Our target was the large ribosomal subunit protein uL30 from Clostridia: MAETKKPAAKKPAAKKPAVKKAASLTIKLTRSLSGRSEKQIATAQSLGLKKIGDVTVQPDNAQTNGKIAKISHMVLVTKA

Our starting binder was a nanobody of 112 residues: EVQLVESGGGLVQAGGSLRLSCVASGITVSTRIIAWYRQPPGNERDWVATIYLDDTDYADSVKGRFTVSRDNAKNTLYLQMNSLEPEDTATYYCWDIFTQIWGQGTLVTVSS

Here is the predicted structure of the unmutated complex.
């Protein structure tokens, strides 16, 4: 009789639960770019690092990690 | 807890070969940026090599002689050292860039 197709409770297009970790990396240049290869210098500069003490905040993703790996001996990386 | 344990060090003659191991726990080596460093007696730690995914990078002083590899099933990195020279004498460490955890180190002594 009232066996109707009640739509189930409205499907929540609930936003994905807030991602609490917007994972970010703080990257600090700790060694001079002077005398490094052009590829290493370009990698550091693409992250915004030019001189000792420069700091950038970047997302924790594969592109950033790949750049860090090329200059791993010249940077200090911490979670932002 | 994150741990890195190096092994495989020892005494070897110049021209010889040695393979070091770094066994990790608390992290997964296949997804991490992990480096080998070495500290010669009385000196600061020097960068040796870095591995991330399929990319490896080496200091000029070891390029062509040292090779980094990993065994993901054992969560282990290796450093294959060939054509060893007395200048390669050092304590060798592996290091995870994110946790900044160092292992205990393994001593390599290359005699002439």
């Amino acid at each position: 009789m009232a066996e109707t197709k009640k739509p189930a409770a409205k499907k929540p297009a609930a936003k994905k639960p807030a991602v609490k970790k917007a994972a970010s990396l703080t990257i600090k240049l700790t060694r001079s770019l002077s005398g490094r290869s052009e590829k290493q210098i370009a990698t550091a500069q693409s992250l915004g690092l030019k001189k000792i003490g420069d700091v950038t905040v970047q997302p924790d993703n594969a592109q950033t990690n790949g750049k860090i790996a090329k200059i791993s001996h010249m940077v200090l990386v911490t979670k932002a | 807890e994150v741990q890195l344990v190096e092994s495989g060090g020892g005494l070897v003659q110049a021209g010889g070969s040695l393979r070091l191991s770094c066994v990790a726990s608390g992290i997964t080596v296949s997804t991490r940026i992990i480096a080998w460093y070495r500290q010669p007696p009385g000196n600061e730690r020097d960068w040796v090599a870095t591995i991330y995914l399929d990319d490896t990078d080496y200091a000029d002083s070891v390029k062509g002689r040292f090779t980094v590899s990993r065994d993901n099933a054992k969560n282990t990195l290796y450093l294959q050292m060939n054509s060893l020279e007395p200048e390669d004498t050092a304590t060798y460490y592996c290091w995870d860039i994110f946790t900044q955890i160092w292992g205990q180190g393994t001593l390599v002594t290359v005699s002439s």

Residues are numbered sequentially along each chain, with no antibody numbering scheme. Every structure here was modelled, and every gain or loss in binding was a computational estimate, with nothing measured.

The site on the target ran from a helix bearing Asn65, Gly66, Ile68, Ala69 and Lys70, through a loop with Ser72 and His73, to strand residues Leu25 and Leu76 to Lys79. The nanobody's Ile33 in CDR1 and Tyr52 in CDR2 lay against the helix, while its Thr50 and framework Trp47 met the loop. From CDR3, Ile97, Phe98 and Gln100 reached the strands. Each candidate was compared with its parent, the best design up to that point.

## Candidate 1

Once the binder acquired Tyr52→Val, the complex was predicted to be much less stable. The tyrosine had covered the target's Asn65, Gly66 and Ala69, and with valine no reliable binding arrangement emerged. Glycine and alanine leave a shallow patch on a helix, which a broad ring could probably cover better than a short, branched side chain.

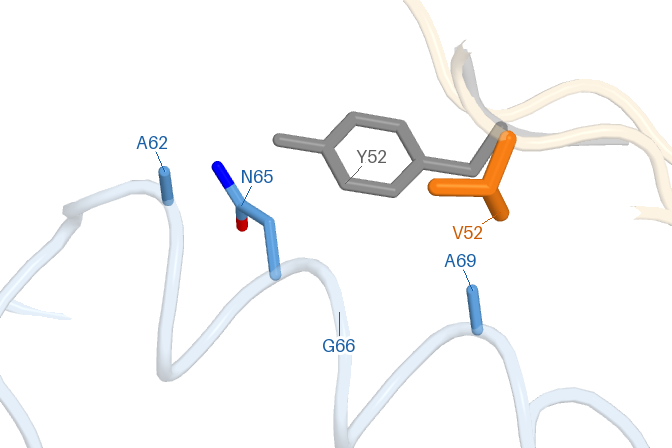
Tyr52→Val laid onto the parent's pose near Asn65, Gly66 and Ala69, with the old side chain gray, the new one orange and target residues blue. Each close-up shows one of several predicted models, with close polar atoms joined by dashes; only those that persist from model to model count as bonds in the text.

## Candidate 2

Tyr52→Phe + Ile97→Met + Phe98→Val yielded a far looser binder in the model. Besides Tyr52's helix contacts, the parent had Ile97 against the target's Ser72 and Val77, and Phe98 against its Leu25. The candidate could not be placed with confidence. Phenylalanine lacks only tyrosine's hydroxyl, but with three changes we could not blame that group.

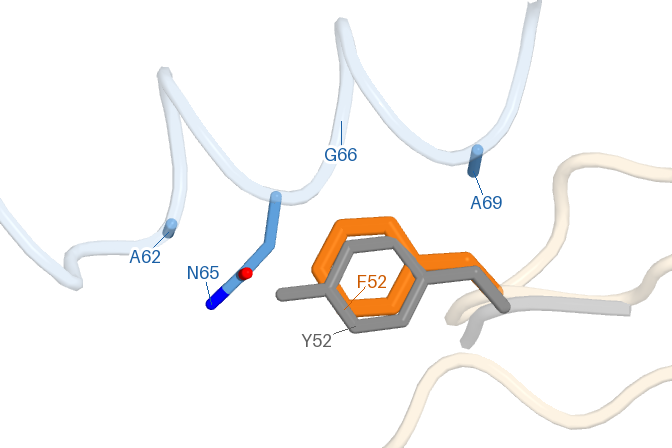
Tyr52→Phe beside the target's Asn65, Gly66 and Ala69.

## Candidate 3

On our prediction, Ile33→Val + Ile97→Trp + Phe98→Leu made binding much weaker. Ile33 had rested on the target's Asn65, Ile68 and Ala69. Valine shortened that side chain, while tryptophan added considerable bulk at 97. A gap or crowding was plausible, but the docking was too uncertain to tell.

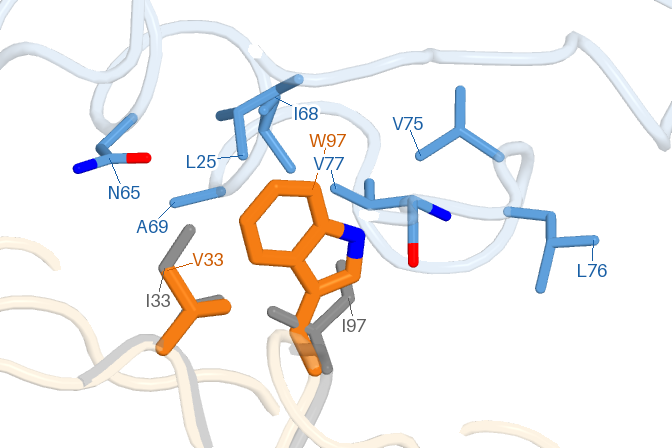
Ile97→Trp and Ile33→Val laid onto the parent's pose near the target's Asn65, Ile68, Ala69 and Val77.

## Candidate 4

As for Tyr52→Trp + Asp57→Gly + Ile97→Leu, this candidate was expected to bind more loosely. It enlarged the ring over the target helix, removed an acid that had only grazed the target's Lys70, and reshaped the side chain facing Ser72 and Val77. With no dependable model of the complex, the cause stayed open.

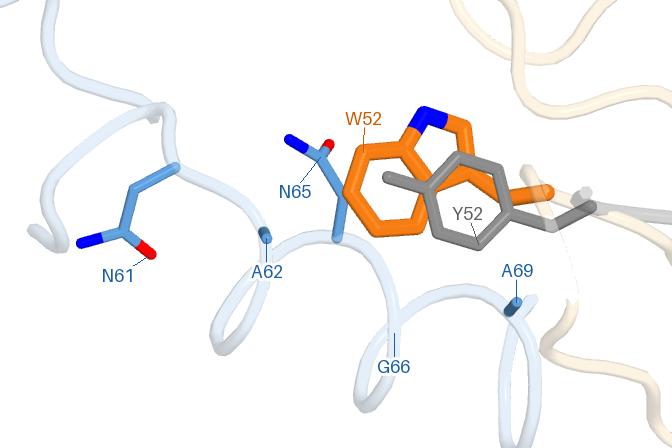
Tyr52→Trp near the target's Ala62, Asn65, Gly66 and Ala69.

## Candidate 5

With Phe98→Leu alone, predicted binding improved over the parent. Phenylalanine had touched the target's Leu25, whereas leucine lay against its Lys79. Lysine has a hydrocarbon stretch below its charged tip, and leucine may have fitted well along it. The same change had been in candidate 3, whose loss now seemed to stem from the accompanying changes. We carried Leu98 forward.

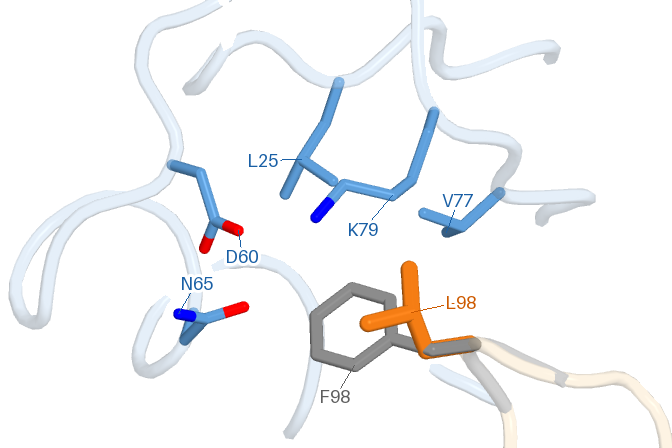
Phe98→Leu among the target's Leu25, Val77 and Lys79.

## Candidate 6

In our screen, Tyr52→Arg was predicted to weaken binding greatly. Where the ring had covered the target's Asn65, Gly66 and Ala69, no trustworthy arrangement remained. A flexible, positively charged side chain presumably made a poor cover for this uncharged patch, particularly with the target's Lys70 nearby.

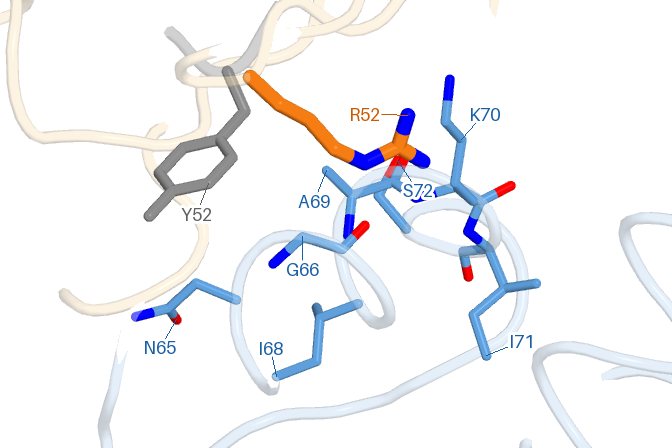
Tyr52→Arg laid onto the parent's pose near the target's Asn65, Gly66, Ala69 and Lys70.

## Candidate 7

When the binder took on Thr50→Met + Asp57→Gln + Trp95→His, the modelled complex became far less stable. Thr50 had touched the target's Ala69 and Ser72, hydrogen bonding to the serine. Methionine, with no hydroxyl, kept only Ala69. His95 also lost tryptophan's faint contact with Ser72.

There were gains too. Gln57 leaned on the target's Lys70 and hydrogen bonded to the backbone of Ala69 and Lys70, and the binder's Leu98 reached Leu25. Losing hold of Ser72 may have outweighed these, though no change was tested alone.

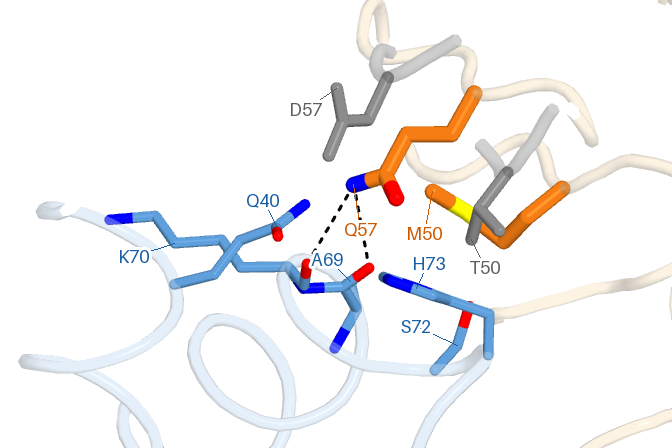
Thr50→Met and Asp57→Gln beside the target's Ala69, Lys70 and Ser72.

## Candidate 8

Tyr52→His gave a binder computed to be looser than the parent. The smaller ring kept the target's Asn65 and Ala69 but missed Gly66. Elsewhere, the binder's Thr50 lost Ala69 and its Leu98 gained Leu25. The drop was milder than with valine or arginine, perhaps because a flat ring preserved part of tyrosine's fit.

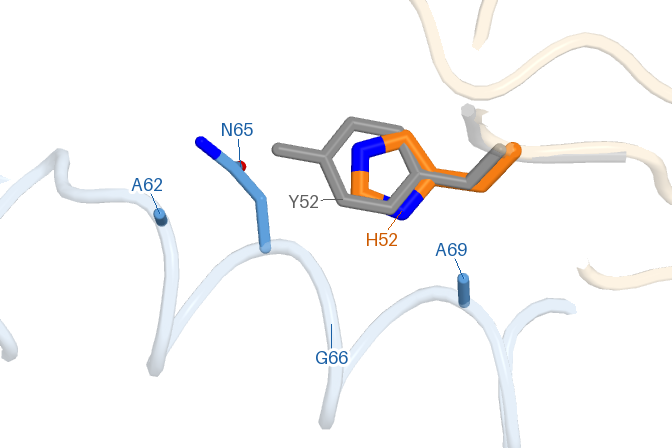
Tyr52→His beside the target's Asn65, Gly66 and Ala69.

## Candidate 9

By this estimate, Ile33→Phe + Tyr52→Trp + Ile97→Leu made binding much weaker. The binder's Ile33 and Tyr52 had shared the target's Asn65 and Ala69, so enlarging both may have crowded the helix. That remained a guess, since the model settled on no convincing complex.

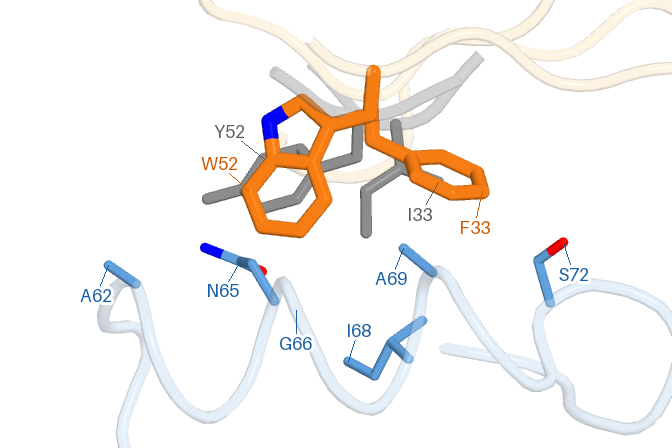
Tyr52→Trp and Ile33→Phe near the target's Asn65, Gly66, Ile68 and Ala69.

## Candidate 10

Turning to Tyr52→Leu, the prediction was a much looser grip on the target. Like histidine, leucine retained the target's Asn65 and Ala69 and lost Gly66, yet it fared worse. The contacts did not explain that difference, but it suggested that a flat shape mattered here beyond simple hydrophobicity.

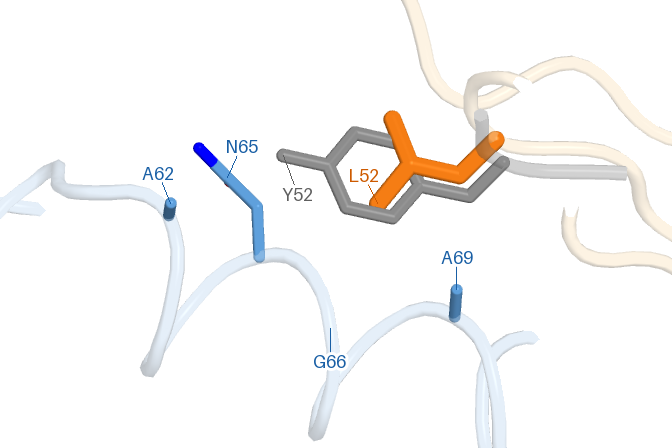
Tyr52→Leu beside the target's Asn65, Gly66 and Ala69.

## Candidate 11

With Thr56→Ile, computed binding improved on the parent's. Neither side chain made lasting contact with the target. However, the binder's neighbouring Asp57, which had only brushed the target's Lys70, now lay against it and formed a salt bridge. The benefit was probably indirect, perhaps through the positioning of CDR2. Ile56 joined Leu98 in the parent.

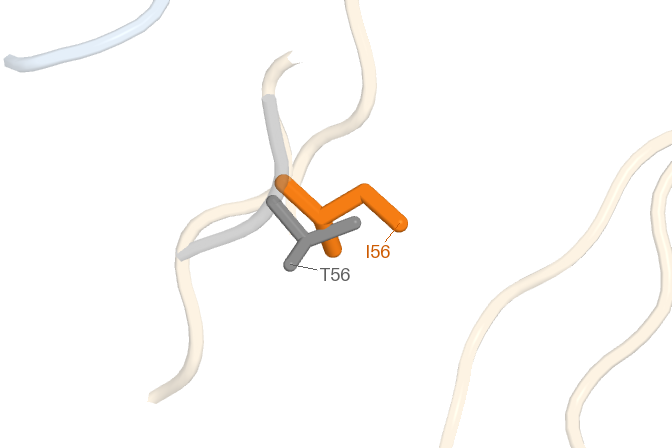
Thr56→Ile, with no target residue close enough to be drawn.

## Candidate 12

In the screen, Asp54→Ser + Asp57→Phe + Ile97→Leu was predicted to strengthen binding. Position 54 had no steady target contact before or after. Phe57 gave up the salt bridge but lay against the target's Ala69 as well as Lys70. Leu97 kept the target's Ser72 and Val77 and added Ile68.

Broader nonpolar contact may have more than repaid the lost charge pair, although we could not divide the credit. Leu97 had also appeared in candidates 4 and 9, both times with Trp52 and another change, so those losses said little about it. All three changes were carried forward.

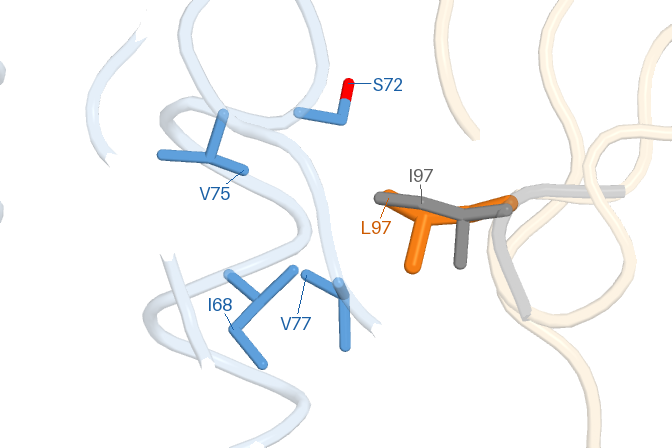
Ile97→Leu among the target's Ile68, Ser72 and Val77.

## Candidate 13

Once the binder acquired Leu97→Glu, the complex was expected to be less stable. Glutamate still reached the target's Ile68 and Val77 but lost Ser72, and the binder's Thr50 no longer sat snugly against that serine either. Placing a charge between two hydrophobic residues likely cost water interactions without supplying a partner.

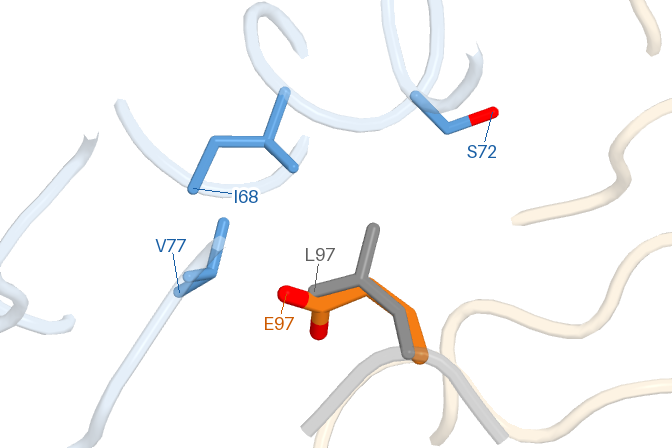
Leu97→Glu among the target's Ile68, Ser72 and Val77.

## Candidate 14

Tyr52→Phe + Phe57→Arg + Leu98→Ile yielded a far looser binder in the calculation. The replaced residues had covered the target's helix and its Lys79, and the new complex could not be modelled reliably. Arg57 might have repelled the target's Lys70, but the missing hydroxyl at 52 or the altered branching at 98 could also have mattered.

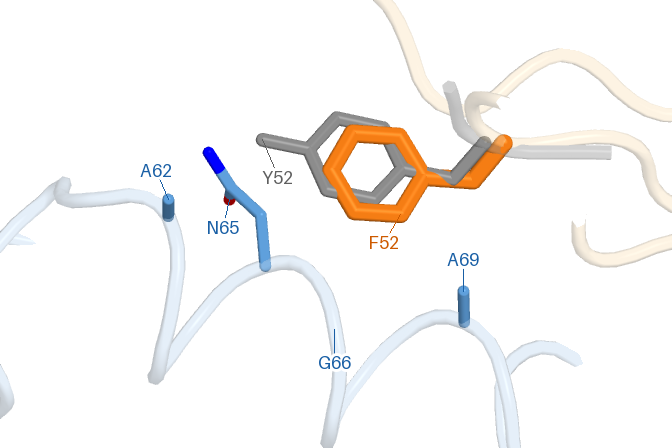
Tyr52→Phe near the target's Ala62, Asn65, Gly66 and Ala69.

## Candidate 15

On this prediction, Tyr52→Trp + Leu97→Glu + Leu98→Glu made binding much weaker. No credible arrangement replaced the parent's contacts with the target's helix and strand. Glu97 had already been unfavorable alone, and whatever attraction Glu98 might have had for the target's Lys79 did not rescue the combination.

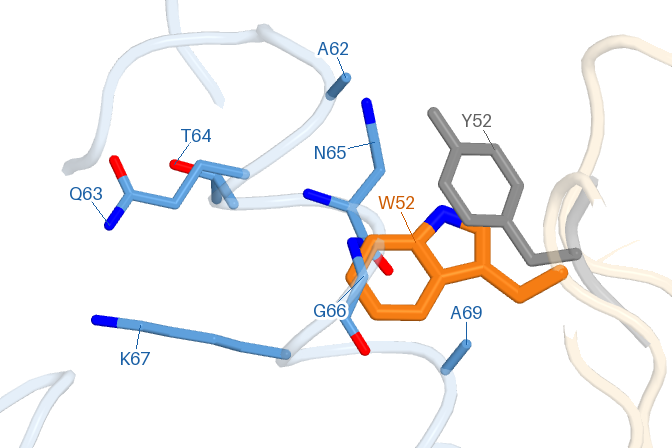
Tyr52→Trp laid onto the parent's pose near the target's Asn65, Gly66 and Ala69.

## Candidate 16

As for Leu98→Gly, the modelled binder held the target far more loosely. Leucine's contact with the target's Lys79 disappeared, and the binder's Thr50 lost its close fit against Ser72. Its Gln100 traded contact with the target's Leu76 for a hydrogen bond to the backbone of Val77. Glycine removed a side chain and probably loosened CDR3, for which that bond apparently could not compensate.

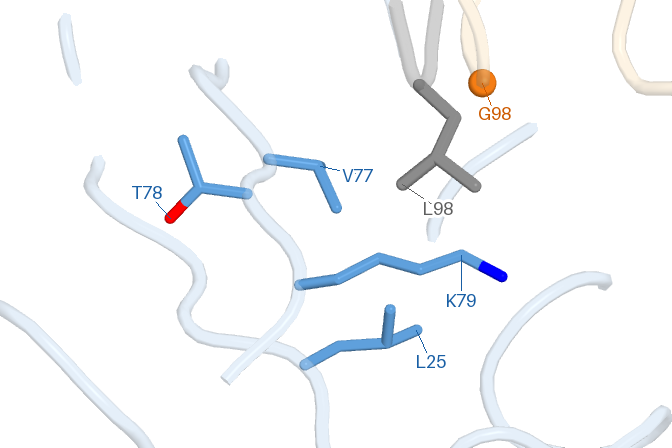
Leu98→Gly near the target's Leu25, Val77 and Lys79.

## The design and the site

The best design overall was candidate 12, carrying Asp54→Ser + Thr56→Ile + Asp57→Phe + Ile97→Leu + Phe98→Leu. It was predicted to bind far better than the starting nanobody, with a confidently modelled interface.

Its sequence was: EVQLVESGGGLVQAGGSLRLSCVASGITVSTRIIAWYRQPPGNERDWVATIYLSDIFYADSVKGRFTVSRDNAKNTLYLQMNSLEPEDTATYYCWDLLTQIWGQGTLVTVSS

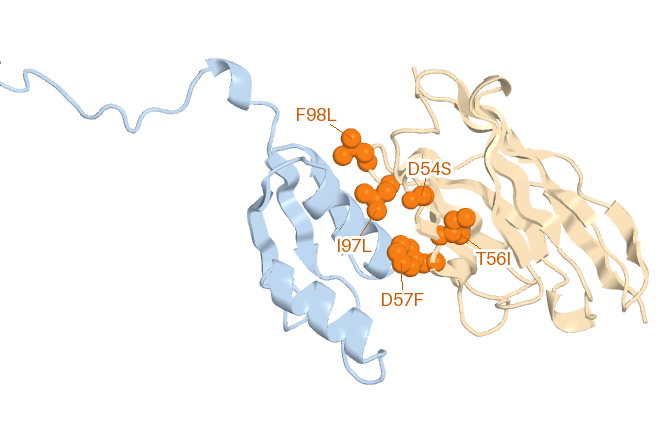
The whole final complex, with the target pale blue, the binder pale orange and the side chains that differ from the start as orange spheres.

So what did this target want? Along its helix, the predictions favored tyrosine at binder position 52, covering Asn65, Gly66 and Ala69, with Ile33 alongside and Phe57 over Ala69 and Lys70. At its loop, the favored design kept Thr50's hydroxyl bonded to Ser72 and Trp47 against His73. Toward its strands, the predictions favored medium-sized aliphatic side chains, with Leu97 bridging Ile68, Ser72 and Val77, and Leu98 along Lys79, while Gln100 rested on Leu76. Isoleucine at 56 helped without a steady contact of its own. Support for Ile33, Thr50, Ser54 and Phe57 came only from combined changes, and Trp47 and Gln100 were never varied.

The predictions argued against replacing Tyr52, although phenylalanine and tryptophan were tried only in combinations. They also disfavored an acid at 97 and removing the side chain at 98. Above all, they favored close, largely nonpolar coverage of the target's helix and strand, and extra hydrogen bonds did not make up for losing it.